# Side-chain changes in a minibinder against a Variovorax ricin B lectin

The target is a ricin B lectin from Variovorax.

Target sequence: MSTLQKDVSPAAPRMDPLDLGPYVIRHLAGSHYVLDVFQNNAAAGTKVIGYSRNSPNTSNQQWMFVAAGAENPGWWYLQTKMSSNLVVTLEPYTPIEPNLPLEPRPLFMMPKDPKQTEYQLWCLQSTEKLGYWYIQNKAHSSNSQTPMVIQLSGTQSAAPAMAGPISFIEFEKQAWGFVPMLPLG

Starting binder sequence: MKEKKPVSASSIIHMVKEYVQYLREKKDEMSDEELEEALRKYIKRFLRFYGIDPDDEEKIEALMALIMAYYEYGDEALKYVKAVQKLLNQ

Predicted complex (target, then binder):
Amino acid sequence: MSTLQKDVSPAAPRMDPLDLGPYVIRHLAGSHYVLDVFQNNAAAGTKVIGYSRNSPNTSNQQWMFVAAGAENPGWWYLQTKMSSNLVVTLEPYTPIEPNLPLEPRPLFMMPKDPKQTEYQLWCLQSTEKLGYWYIQNKAHSSNSQTPMVIQLSGTQSAAPAMAGPISFIEFEKQAWGFVPMLPLG
Amino acid sequence: MKEKKPVSASSIIHMVKEYVQYLREKKDEMSDEELEEALRKYIKRFLRFYGIDPDDEEKIEALMALIMAYYEYGDEALKYVKAVQKLLNQ
């Protein structure tokens, strides 16, 4: 029997990844911004942004983690309640050299694509701040590459969400909290 | 201790370049002691992410030495990345 020491990952008691959602995904550095599908648009190719949480709640800010299945254990698709067939996708690219750090690249809502699965899969990695997580892309998670994690491109309303190289100096810009959307009041 | 993850050469290079940029930006604003404390804090975050003991002084000092070498000599210091990678992945 294995017991986690001291750092209980706060997949809160009601937030087992396999049962997951809906959540509002709140930015640590810009704490009033949440991940948002631009203009509540259900079309493929719609960008993901940081935006103020809507009142009343809207489906484009309500996120579900969906397990990728046995071929990718521990990795999840991110989708909203707007659509079950569009998932957060990191814009694919081919680095010039495998060991070079990558530049941040934008996130779009795209149909699942077996040829680009790794760009559409995400996992949570703890930060030093309890309840806040890096959201790491699978595509650049190999031993030869720098982890790519979700961030906002800026602090302004509607700033595009991107995945960029992990930062340990400015981790708050890449850290996210998960707020359950269950009927809480 | 959380699950250990392999440290890539790319991650070390990225971290070193970022930490040296931080040093150059802050050297006129912070004392040497304050800078060293900040860099040690950020190194511990790096180690923790990879499931490495954040209090492992040998690994902290190796990363600090690499950062300071890059600060002083630039890309010439990157020849030591593989040795540091091997140490971190023991």

All structures and binding outcomes here are computed predictions, not laboratory measurements.

## Mutant 1: F49Y

If F49Y is applied to the starting binder, our first reference, predicted binding stays flat. In the binder's second helix, Phe49 packs against the target's Gln125, Tyr134, Pro147, Ile166 and Phe168. Tyrosine keeps most of this packing and adds a hydrogen bond to Gln136, but loses Tyr134. The exchange appears to be even, and Phe49 stays.

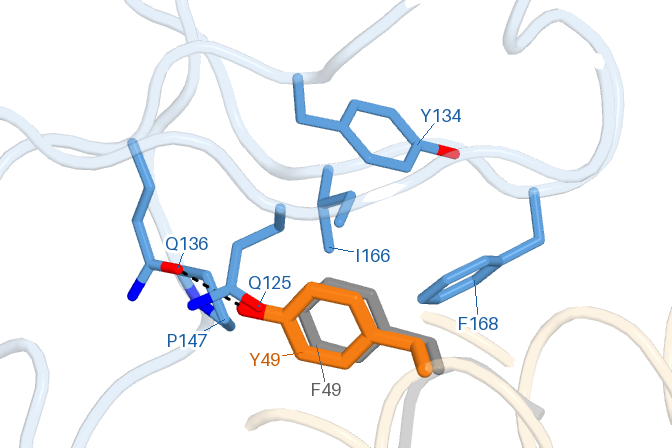
F49Y beside target Gln125, Tyr134, Gln136, Pro147, Ile166 and Phe168, with the old side chain gray, the new one orange and target residues blue. These views use one predicted model apiece and draw its polar contacts as dashes; some don't hold up in repeat predictions, and the text doesn't count them.

## Mutant 2: F46I

F46I weakens predicted binding. The binder's Phe46, also in the second helix, rests against target Phe168, and so does isoleucine. Nearby, binder Arg45 loses its hydrogen bond to the backbone of target Ile169. A shorter, β-branched side chain may fit less well against the target's ring. The change is dropped.

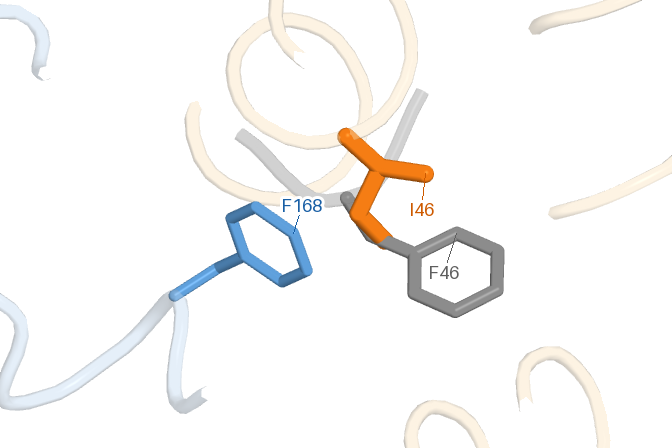
F46I beside target Phe168.

## Mutant 3: S10A

The S10A mutant is set against the reference, and its predicted binding is superior. Ser10, in the binder's first helix, hydrogen-bonds to the target's Asn99 and Thr146. Alanine gives up these bonds, keeps the packing on Gln145 and picks up Pro98, while binder Ile13 gains contact with target Asn99.

A hydroxyl must shed water to enter an interface, so its hydrogen bonds may bring little net benefit. Alanine avoids that cost and also favors a helix. S10A becomes the reference.

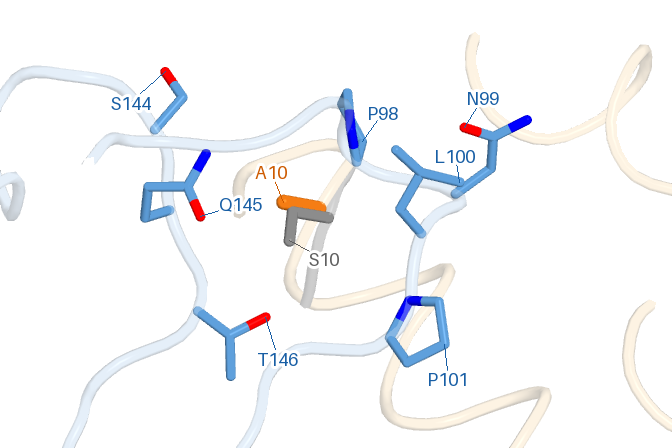
S10A among target Pro98, Asn99, Leu100, Pro101, Ser144, Gln145 and Thr146.

## Mutant 4: K17T/E18V/Y42I

If the binder is edited by K17T/E18V/Y42I, it is expected to bind far less strongly. In the reference's first helix, Lys17 hydrogen-bonds to the backbone of target Asn99, and Glu18 hydrogen-bonds to Ser167 and packs on Ile169. Binder Tyr42 meets Ile169 from the second helix.

The mutant cannot be placed reliably on the target, so its contacts are unknown. All three replacements are β-branched, which can strain helices, and valine cannot make a side-chain hydrogen bond. No single change can be blamed, and none is kept.

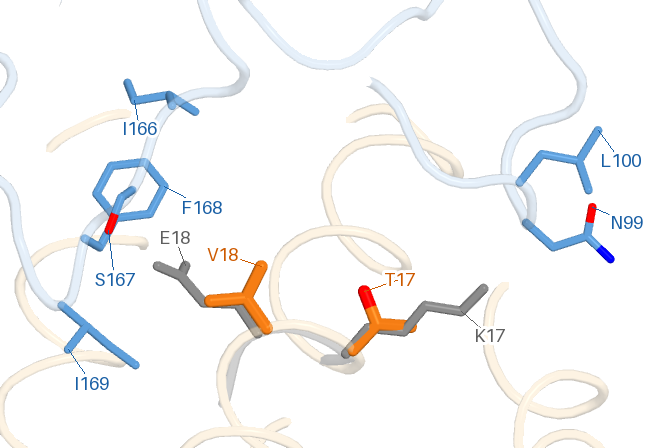
E18V and K17T, with the mutant laid onto the reference's pose, near target Asn99, Leu100, Ile166, Ser167, Phe168 and Ile169.

## Mutant 5: Y42A

For Y42A, the prediction is a gain in binding. Alanine still touches target Ile169, so that contact does not need the tyrosine ring. The start of the binder's first helix also resettles: Ala9, Ala10 and Ile13 gain contacts with target Asn99, Leu100 and Pro101, respectively, while contacts with Pro98 disappear. Removing bulk may let the binder sit more comfortably. Y42A joins S10A in the reference.

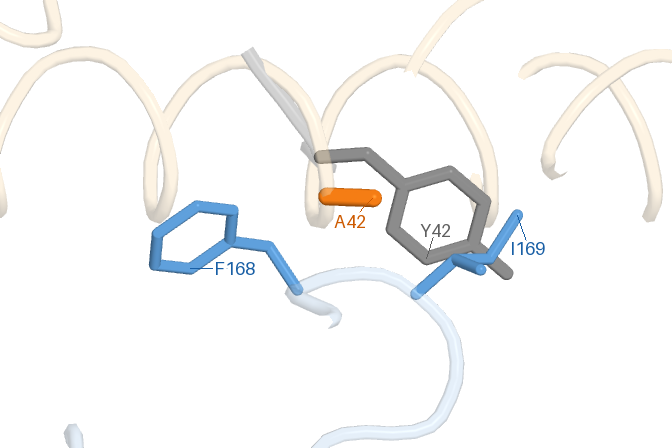
Y42A beside target Phe168 and Ile169.

## Mutant 6: A42S/R45I/F49Y

When you put A42S/R45I/F49Y into the binder, predicted affinity falls sharply. All three changes lie in the second helix. Ser42 still touches target Ile169. Binder Arg45 packs on target Glu128, Phe168 and Phe171, forms a salt bridge with Glu128 and hydrogen-bonds to the Phe168 backbone. Isoleucine retains only the packing on Glu128 and Phe168, and binder Lys41 takes up a salt bridge to Glu128. Tyr49 keeps Pro147 and Phe168 but loses Gln125 and Ile166.

F49Y alone is neutral in the starting binder, which casts suspicion on the other changes or on the combination. The reference stands.

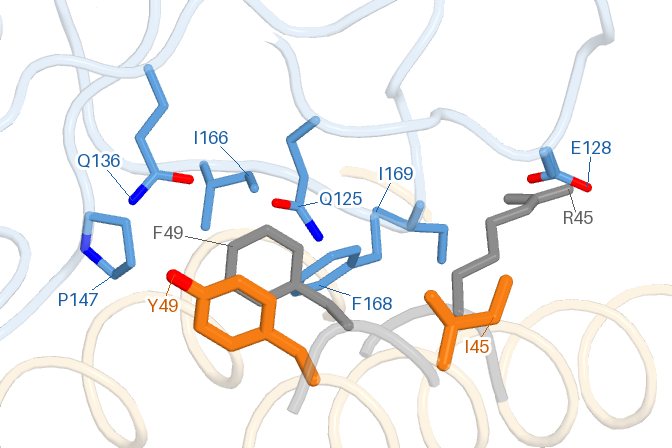
F49Y and R45I near target Gln125, Glu128, Gln136, Pro147, Ile166, Phe168 and Ile169.

## Mutant 7: F46M

If F46M is applied, predicted binding stays about level. Methionine takes over the packing against target Phe168, which binder Tyr50 now touches too. Position 46 therefore seems not to need an aromatic ring. Unlike isoleucine, methionine is long and flexible, and may mold itself to the target better. With no clear gain, the reference keeps Phe46.

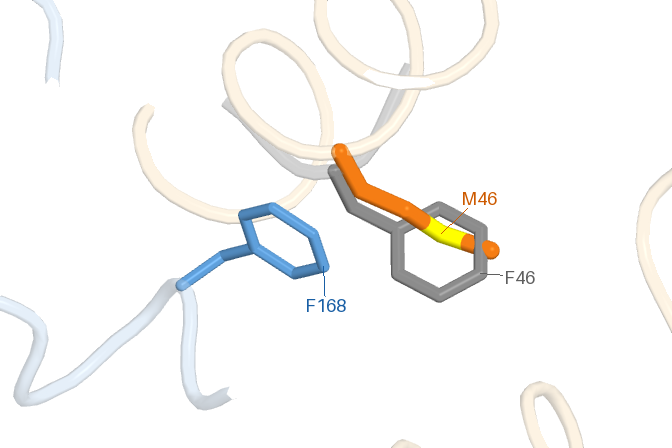
F46M beside target Phe168.

## Mutant 8: S8L

S8L lowers predicted binding. Ser8, in the loop before the binder's first helix, packs on target Ser144 and hydrogen-bonds to the backbone of Gln145. Leucine touches both residues but loses the bond, and binder Lys2 and Phe49 both lose contact with target Gln125. A large nonpolar group probably suits this polar loop poorly and nudges the binder out of place. Ser8 is retained.

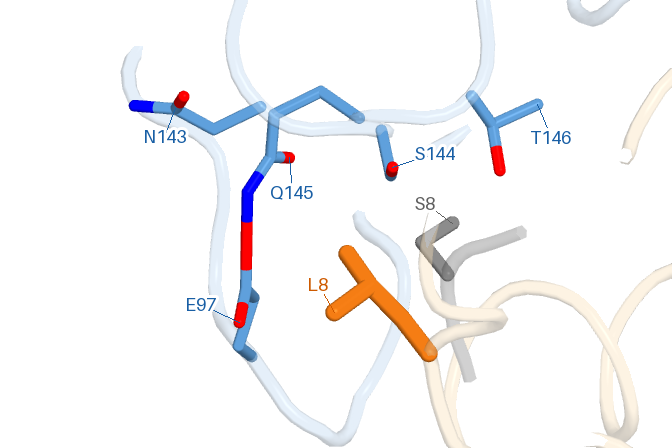
S8L near target Glu97, Asn143, Ser144, Gln145 and Thr146.

## Mutant 9: L39V/R45A/F46M

Compared with the reference, L39V/R45A/F46M is predicted to be the superior binder. Within the second helix, position 39 only grazes target Ile169, whether leucine or valine, and Met46 keeps the contact with Phe168. Ala45 still packs on Glu128 and Phe168, but gives up arginine's salt bridge, its hydrogen bond and its contact with Phe171. Binder Ala42 now reaches target Phe168 as well.

Smaller side chains may let this helix settle closer around Phe168. F46M alone is neutral, but the contributions of the three changes cannot be separated here. All are carried into the new reference.

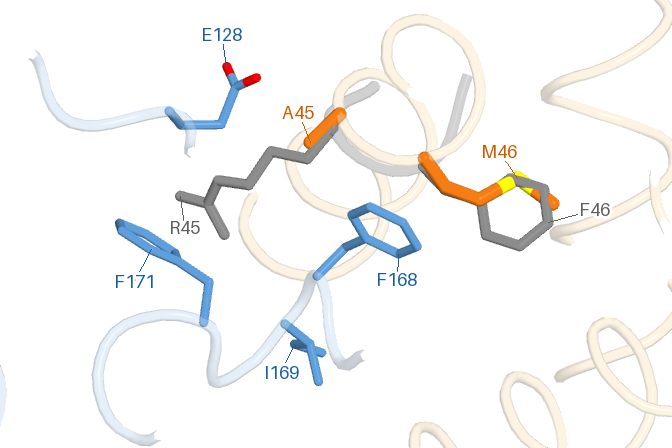
R45A and F46M near target Glu128, Phe168, Ile169 and Phe171.

## Mutant 10: E18D

With E18D, the binder is expected to bind about as strongly as the reference. Binder Glu18 hydrogen-bonds to target Ser167 and packs on Ser167 and Ile169, though it lies near the like charge of Glu170. The shorter aspartate loses the packing but keeps both the bond and the unfavorable charge pairing. This suggests that the packing contributes little. Glu18 stays.

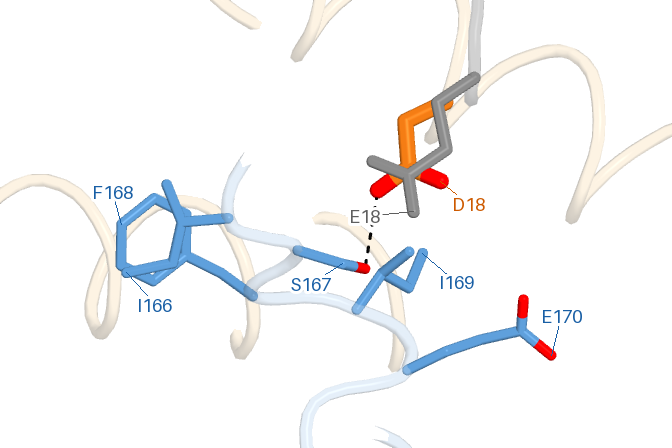
E18D beside target Ile166, Ser167, Phe168, Ile169 and Glu170.

## Mutant 11: K5R/E18D/D28G

The prediction for K5R/E18D/D28G is a loss of binding. In the binder's opening loop, Lys5 only brushes target Gln125, whereas arginine hydrogen-bonds to it. Asp18 again keeps the bond to Ser167 and sheds the packing. Position 28, in the first helix, has no lasting contact with the target before or after.

These contacts do not explain the loss. Glycine may loosen the helix, but D28G is not tested alone. The reference is unchanged.

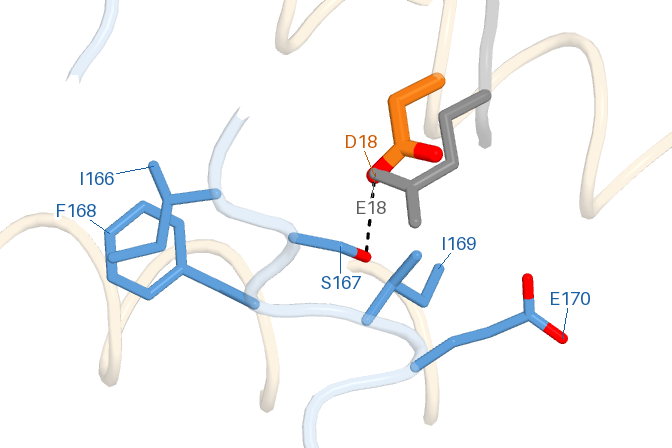
E18D in this triple mutant, beside target Ile166, Ser167, Phe168, Ile169 and Glu170.

## Mutant 12: Y50I

When Y50I is introduced, predicted affinity falls. In the binder's second helix, Tyr50 packs on target Phe168. Isoleucine touches Gln145 instead, and the binder shifts on the target. Its opening loop gains backbone hydrogen bonds to Gln145, but Lys2 loses its bond to Gln125 and Ser8 loses its packing. The tyrosine ring probably helps hold the binder in position, and it is kept.

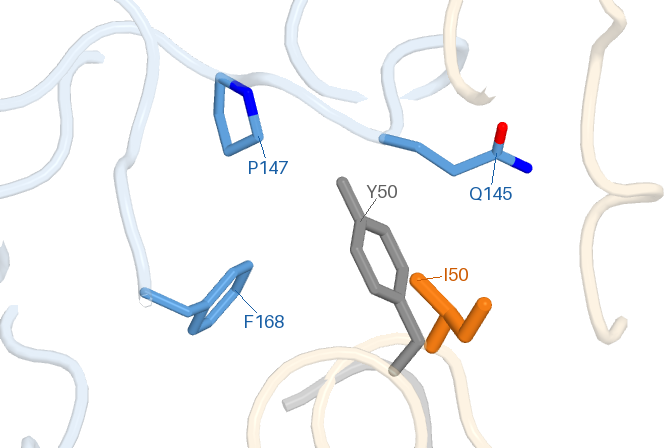
Y50I near target Gln145, Pro147 and Phe168.

## Mutant 13: A45L

If A45L is applied, predicted binding goes down. Leucine touches the same target residues as alanine, Glu128 and Phe168, while the salt bridge to Glu128 passes from binder Arg48 to Lys41. The extra bulk brings no new partner and may crowd the site. That reading fits the poor result of the mutant carrying Ile45 and the gain when Arg45 gives way to alanine, although both involve other changes. Ala45 remains.

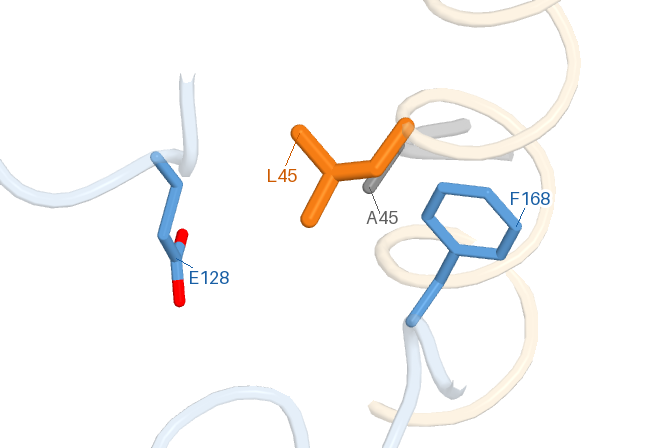
A45L beside target Glu128 and Phe168.

## Mutant 14: K5R

K5R has no clear effect on predicted binding. Lysine grazes target Gln125, and arginine makes similarly light contact with Gln125 and Gln136, without the hydrogen bond seen in mutant 11. Either basic residue seems acceptable in this loop, and Lys5 stays. Since K5R and E18D are each neutral, the loss in mutant 11 likely comes from D28G or from the combination.

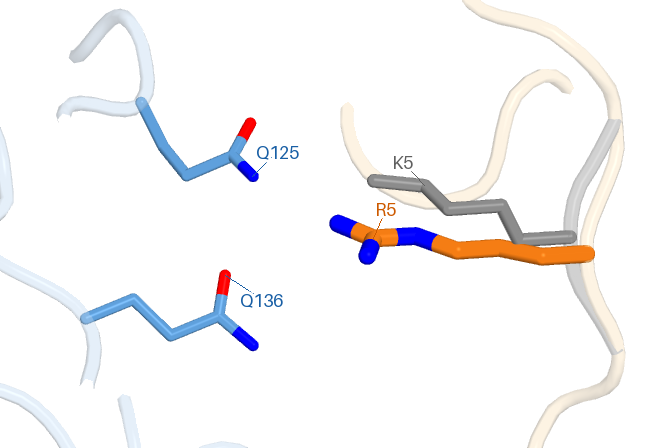
K5R near target Gln125 and Gln136.

## Mutant 15: Y19S

The Y19S mutant is set against the reference, and the two are nearly indistinguishable in predicted binding. Tyr19, in the binder's first helix, packs on target Ile169, which serine hardly reaches. Binder Met15 meanwhile gains contact with target Phe168. The ring appears dispensable, perhaps because other binder residues also cover Ile169. The reference keeps Tyr19.

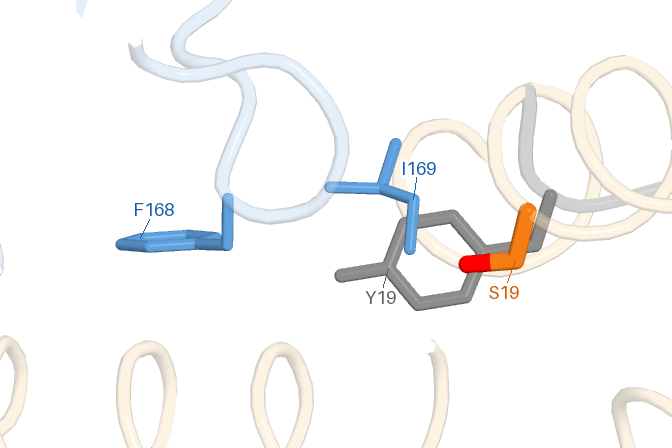
Y19S near target Phe168 and Ile169.

## Mutant 16: P6I/I13T/E57K

Edited by P6I/I13T/E57K, the binder is expected to bind about as strongly as before. In the opening loop, Pro6 has no stable target contact, whereas isoleucine packs on target Asn143 and hydrogen-bonds to it through its own backbone. Thr13 preserves the packing of Ile13 on target Pro101, and position 57, in the third helix, makes no steady contact in either form. Binder Lys2 loses its bond to target Gln125, which may offset the new contacts. The changes are not kept.

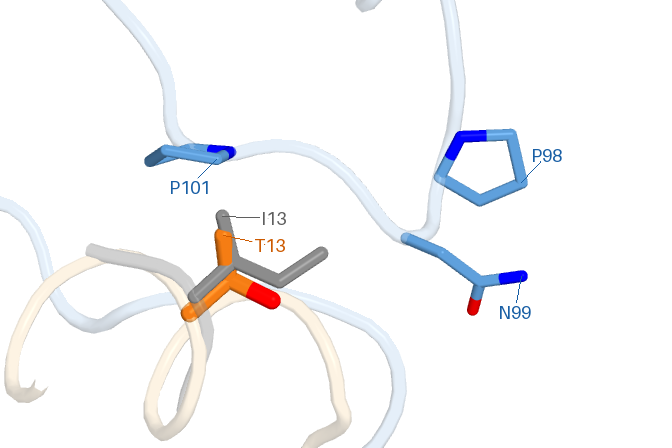
I13T near target Pro98, Asn99 and Pro101.

## The final design: S10A/L39V/Y42A/R45A/F46M

The best design is mutant 9. Its modelled interface is confident, and its predicted binding is far better than that of the starting binder.

Final binder sequence: MKEKKPVSAASIIHMVKEYVQYLREKKDEMSDEELEEAVRKAIKAMLRFYGIDPDDEEKIEALMALIMAYYEYGDEALKYVKAVQKLLNQ

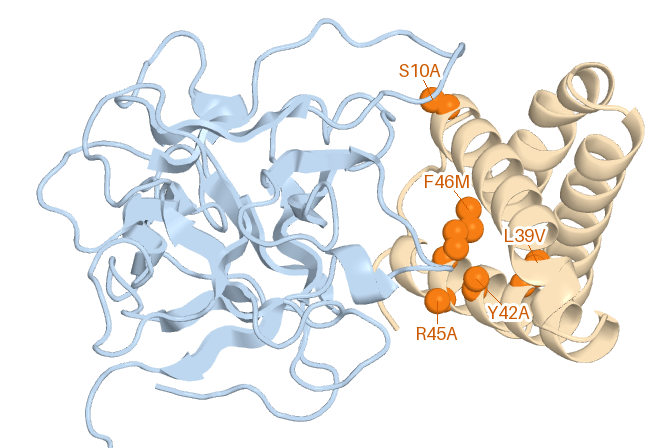
The final complex, with the target pale blue, the binder pale orange and the side chains that differ from the start as orange spheres.

## What this target wants from a binder

The predictions favor a close, largely nonpolar fit around the target's Phe168 and Ile169. Binder positions 42, 45, 46, 49 and 50 surround Phe168, while 18, 19, 22 and 42 cover Ile169. Alanine is favored at 42 and 45, phenylalanine or methionine at 46, and tyrosine at 50. Position 49 is well served by an aromatic ring that also reaches target Pro147 and Ile166.

Near the target's Ser144 to Thr146 loop, the predictions favor small residues: serine at 8 and alanine at 10. Either acidic residue at 18 can hydrogen-bond to target Ser167, and positions 5 and 19 tolerate the replacements tried. Binder Lys2, His14 and Arg48 make polar contacts with target Gln125, Ile166 and Glu128, respectively, but none is tested by a change of its own.

The changes to avoid are leucine at 8 or 45 and isoleucine at 46 or 50, and several β-branched replacements at once in the contacting helices deserve caution. On this surface, the predictions reward a snug fit more consistently than added bulk or extra hydrogen bonds.